# A nanobody against an FeS cluster biogenesis protein

## The starting design

The starting design is a nanobody (VHH) modelled against an FeS cluster biogenesis domain-containing protein from Nitrososphaera sp. The structures and binding effects described here are plausible, but they are computed, not measured.

Target sequence: MVRITVSPDAARYLIRKMKRPNVIVYRDIFRAKRGSVFILRVRAADGREPGGQFEASDHAGVTVWVESEFLRRLAPGEGISIGLDRGLIKSLKVEMASERISALA

Starting nanobody: QVQLVESGGGLVQPGGSLRLSCAASGFTLGSYRVNWYRQVPGQGLEWVTSISTGGSTYYADSVKGRFTVSRDNPKSTVSLQMNSLKPEDTGVYYCMALRQGRRVIMHWGQGTQVTVSS

Backbone model:
């Protein structure tokens, strides 16, 4: 099972801003000479579900949608966390915890 | 332009050995965790092994004691030494380089075929 967390500050931010907070985690695909490369990105959407193949789960009052192709490529025990970037403009961030594979491998 | 390329696959008899290589060009592999996966046609990806940025290694139970993963950061390569190969190890082997933290970047190779057969 892929582990997904939403930080308390991200959850509060989303719930205050939206009636039906959705968080969409997707691949932003870039050109590679051989193979493929992407950056994992996150955005919020009020009430809108993503098109295509995504898997949903509920966390802290927020529905998190993650692209199925990304999930299929994770090692056991890998997961993602959704947080709040507190720069000049608040925005969501998605991160993966480093060195966490051993708990399930 | 960037690429991640597997090499070293081939046909080998049961009990034999192969050494796979995963090489990065256009970027440096030192800040990346590298995972190896394998896939048999018609089945999902199977995680095989991982090596962290700091060199810690992790193995699926099915390969522990037979496979060894290592990295050479100056050369931007990761190697997978596969010993005591079994027919069950047959598949396309993929390396995937993952930068964790605040900007998650994933590079994915095209794969190299490993066939273990009499």

Numbering runs sequentially along each chain and follows no antibody scheme. The binder's CDR3 and the adjoining framework lie along a target strand, with binder V104, M106 and W108 forming backbone hydrogen bonds to target L40, F38 and S36. Binder L98 and Q100 rest on target M96. The framework's Y37, L45 and W47 cover the target from R73 to P76, while the binder's N terminus meets the target loop around K33.

## CDR3 and CDR2 along the target's M96 strand and beyond

The first mutant, Q to N at position 100, scores above the starting design and becomes the current lead. The shorter amide still touches target M96, and its hydrogen bond moves from the backbone of target A97 to that of M96. This geometry may suit the strand better, even though binder N35 loses its bond to target E78.

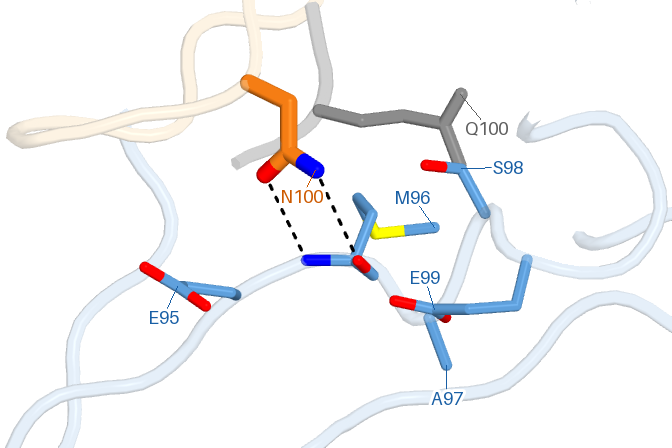
Q to N at position 100 beside target M96 and A97, with the old side chain gray, the new one orange and target residues blue. These views use one predicted model apiece and draw its polar contacts as dashes; only those that persist from model to model count as bonds in the text.

S to Q at position 52 leaves predicted affinity about the same and is not kept. Serine has no stable target contact here, and glutamine only grazes target E99. Binder N35 regains its bond to target E78 without evident benefit.

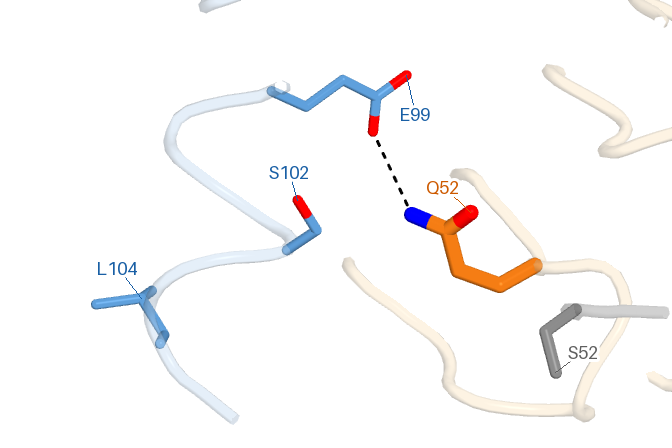
S to Q at position 52, near target E99, S102 and L104.

Combining S to W at position 52, Y to W at position 58 and V to D at position 104 gives a large predicted loss. In the lead, binder Y58 touches target A103 and L104, and binder V104 sits against target L40, E95 and M96. The mutant cannot be placed reliably, so its contacts offer no explanation. An acid beside E95 and added bulk in CDR2 are both possible causes.

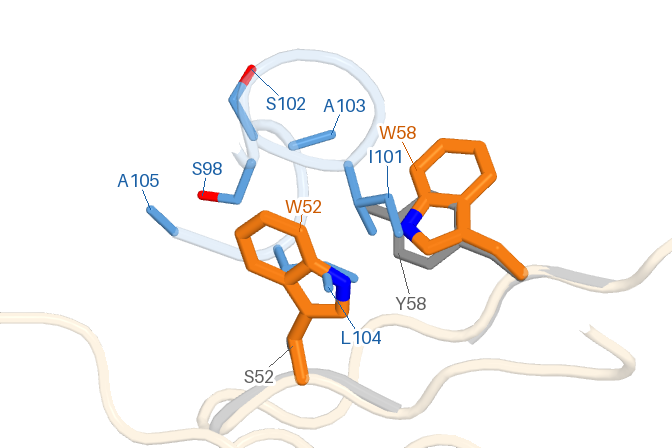
S to W at position 52 and Y to W at position 58, overlaid on the earlier pose near target I101, A103 and L104.

With L to W at position 98, predicted affinity increases, and the mutant becomes the current lead. Leucine reaches only target M96, whereas tryptophan also contacts target S98 and E78 and hydrogen bonds to the latter. Binder N35 bonds to E78 again too. The indole probably suits this partly polar site by offering both a broad surface and an NH donor.

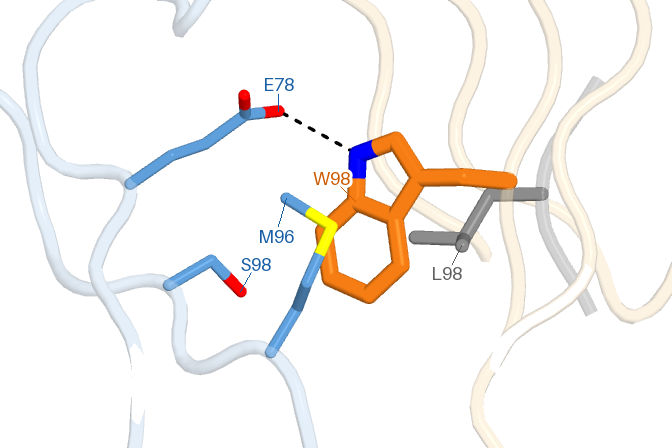
L to W at position 98 among target E78, M96 and S98.

N to G at position 100 scores below the current lead. Glycine gives up the contact with target E95 and the bond to the M96 backbone, which suggests that the asparagine helps hold this part of CDR3 in place.

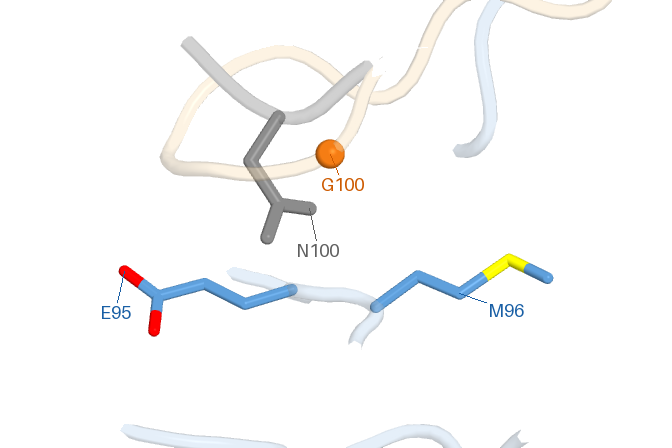
N to G at position 100 beside target E95 and M96.

## The F38 patch and the CDR2 edge

M to W at position 106 makes little predicted difference, so methionine stays. Tryptophan preserves the backbone pairing and the contacts with target F38, F70 and M96, and it also reaches target L74. Losses elsewhere, including binder W108 against target F38 and binder L45 against target R73, may offset the added surface.

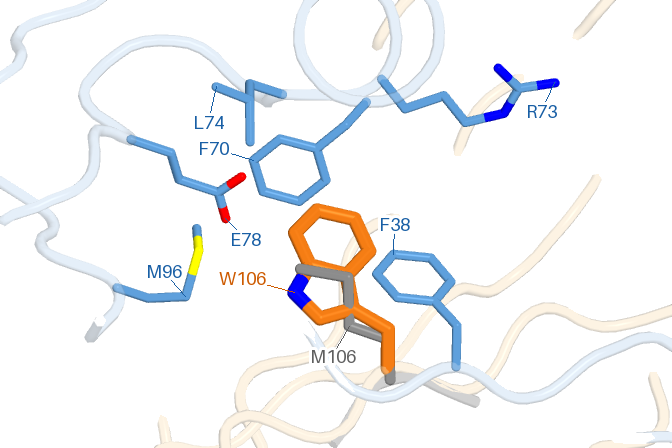
M to W at position 106 with target F38, F70, L74 and M96.

A mutant carrying Y to M at position 58, N to Y at position 100 and M to I at position 106 scores far below the current lead. Binder M58 adds contact with target P76, but Y100 trades the target M96 backbone bond for contact with A97, and I106 no longer reaches M96. A weaker hold around target M96 is a plausible cause, though no single mutation can be blamed.

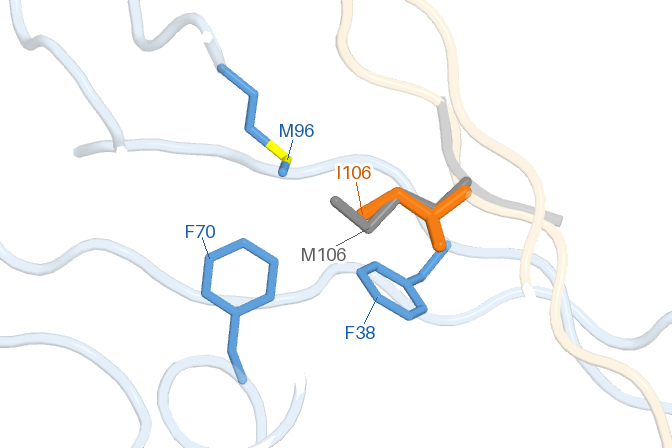
M to I at position 106 with target F38, F70 and M96.

Y to F at position 59 scores about level with the current lead and is not carried forward. Neither ring has a lasting contact with the target, so the hydroxyl appears to contribute little.

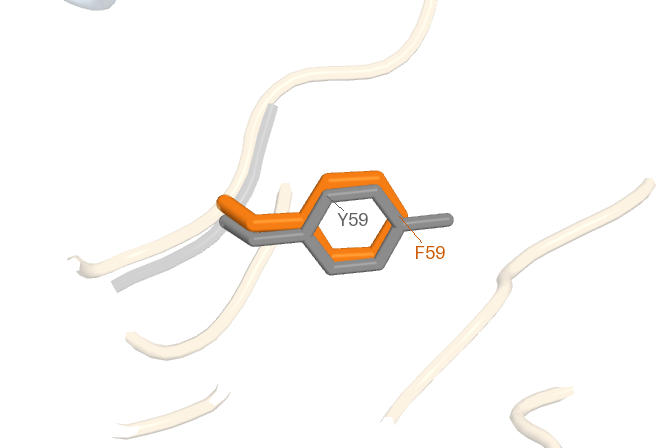
Y to F at position 59, with no target residue near enough to draw.

Together, Y to R at position 58, W to L at position 98 and N to S at position 100 produce a predicted loss. Binder R58 exchanges contact with target I101 for a hydrogen bond to the target P76 backbone. L98 and S100 both touch target M96, but their predecessors' bonds to target E78 and the M96 backbone are gone. The result agrees with the earlier single mutations favoring binder W98 and N100.

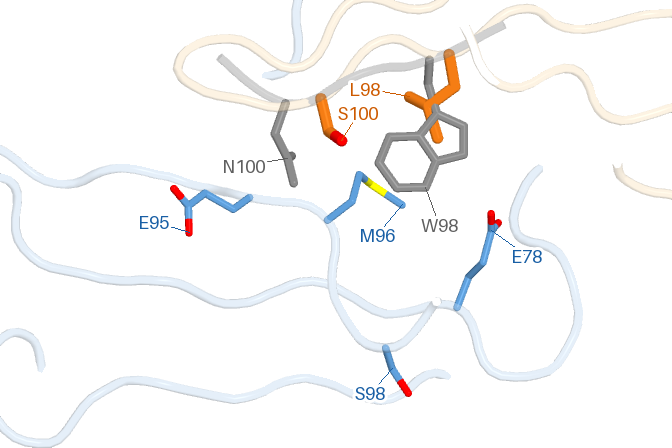
W to L at position 98 and N to S at position 100, near target E78, E95 and M96.

For Y to F at position 58, predicted affinity is essentially unchanged, and the lead keeps tyrosine. Either ring lies against target I101, a nonpolar contact that should not need the hydroxyl.

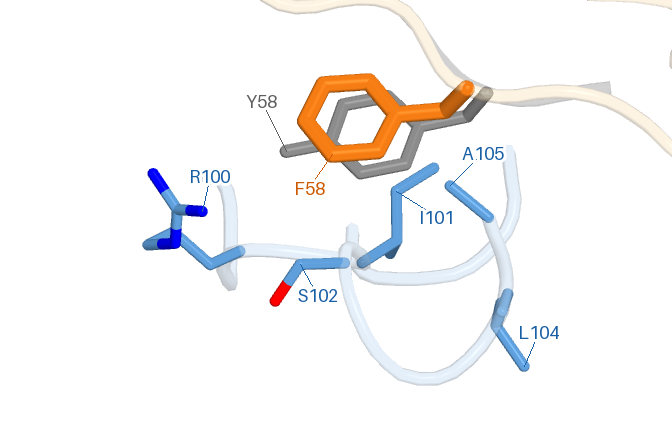
Y to F at position 58 beside target I101 and L104.

Y to D at position 59 brings neither a predicted gain nor a loss and is not adopted. Aspartate, like tyrosine, makes no stable target contact, which probably explains why even a charge is tolerated.

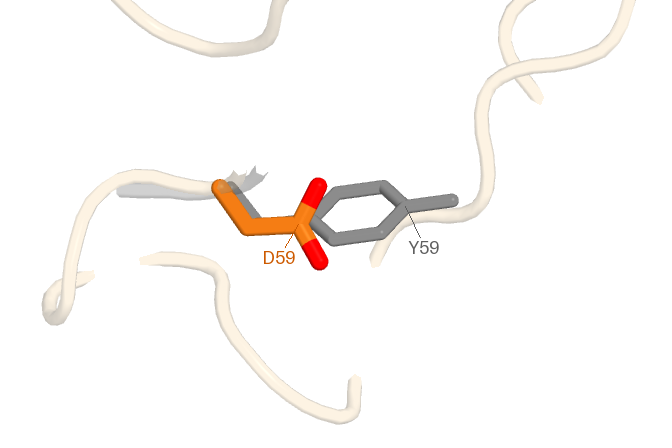
Y to D at position 59, with no target residue within drawing range.

## CDR3 at the target's L40 and M96 strands

When R to K at position 33, V to Y at position 104 and M to W at position 106 are combined, predicted affinity decreases sharply. In the lead, binder R33 hydrogen bonds to target S98, while V104 and M106 pair with the target strand. No dependable pose emerges for the mutant, so its contacts are unknown. W106 alone is about neutral, which points to the other mutations or to the combination.

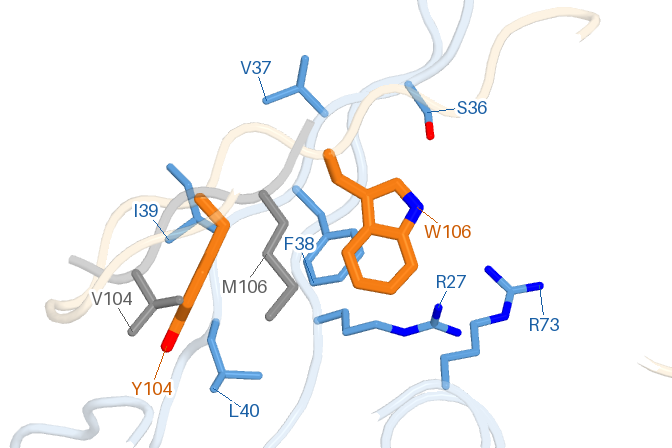
V to Y at position 104 and M to W at position 106, overlaid on the earlier pose along target S36 to L40.

V to Q at position 104 causes a large predicted loss. Glutamine keeps the backbone pairing with target L40 but stops packing against that residue. It bonds to the target M96 backbone, while binder N100 loses its own bond there and its contact with target E95. The longer, polar side chain seems to sacrifice a hydrophobic contact and compete with N100.

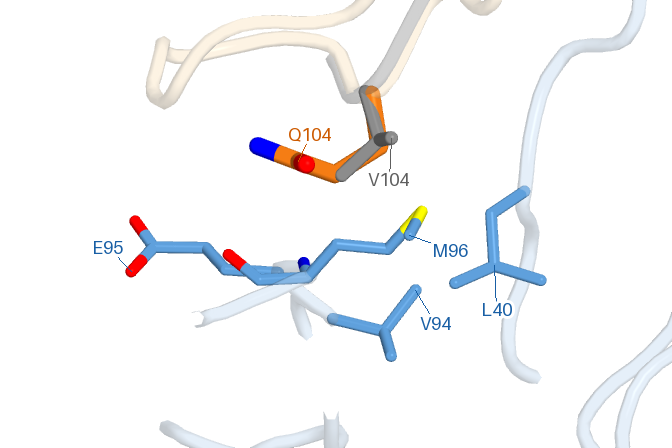
V to Q at position 104 among target L40, E95 and M96.

I to T at position 105 roughly matches the current lead, which retains isoleucine. Both residues only brush the target around V37 and F38, so there is apparently little to lose.

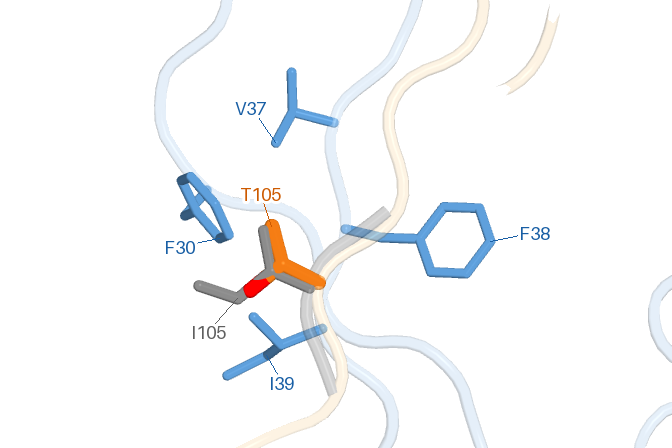
I to T at position 105 beside target V37, F38 and I39.

The combination of Y to G at position 58, R to Y at position 103 and V to A at position 104 yields a predicted gain and becomes the current lead. Binder G58 all but loses contact with target I101. Y103 keeps the contact with target I39 and removes a positive charge near target R41, while A104 retains both pairing and packing with target L40. Binder I105 now settles against target V37 and I39, and M106 reaches target L40. Less repulsion and a closer fit between the strands could explain the gain, but none of these mutations is tested alone.

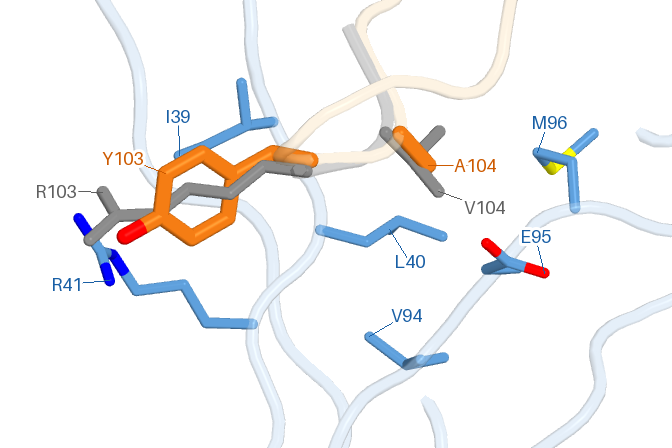
R to Y at position 103 and V to A at position 104, near target I39, L40, R41 and E95.

N to D at position 100 scores far below the current lead. Aspartate still touches target M96 but loses the backbone bond and the contact with target E95, and the new packing by binder I105 and M106 disappears. Although similar in size to asparagine, its side chain cannot donate a hydrogen bond, and E95 probably repels its charge.

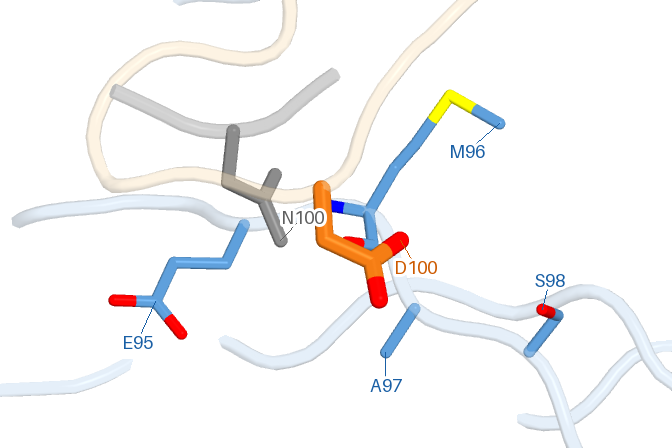
N to D at position 100 beside target E95 and M96.

## The whole interface

The best design carries Y to G at position 58, L to W at position 98, Q to N at position 100, R to Y at position 103 and V to A at position 104. It scores far above the starting design, and its interface is predicted with confidence.

Final nanobody: QVQLVESGGGLVQPGGSLRLSCAASGFTLGSYRVNWYRQVPGQGLEWVTSISTGGSTGYADSVKGRFTVSRDNPKSTVSLQMNSLKPEDTGVYYCMAWRNGRYAIMHWGQGTQVTVSS

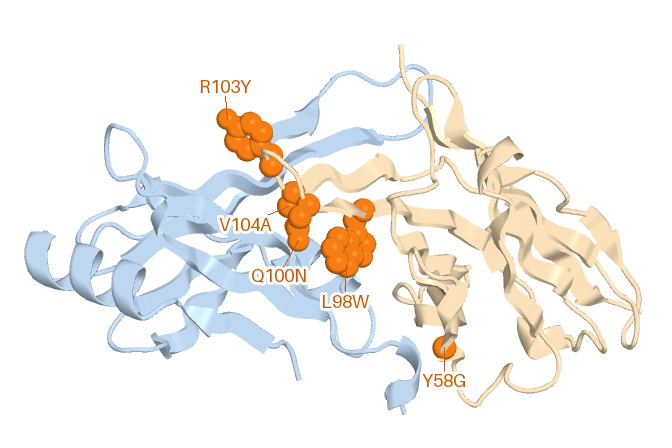
The final complex, with the target pale blue, the binder pale orange and side chains that differ from the start as orange spheres.

The predictions favor a binder whose positions 104, 106 and 108 pair with the target's S36 to L40 strand while its framework covers target R73 to P76. The clearest side-chain preferences are tryptophan at binder position 98, spanning target E78, M96 and S98, and asparagine at 100, bonding to the target M96 backbone. Position 104 suits a small nonpolar residue such as alanine or valine. Position 106 accepts methionine or tryptophan, both hydrophobic and able to reach target F38, F70 and M96. An uncharged residue at 103 may help near target R41, though that evidence comes from a combined mutant.

The single mutations tried at binder positions 52, 58, 59 and 105 change little. The predictions argue against glycine or an acid at 100, a return to leucine at 98 and glutamine at 104. With less certainty, they also disfavor acidic or bulky residues at 104.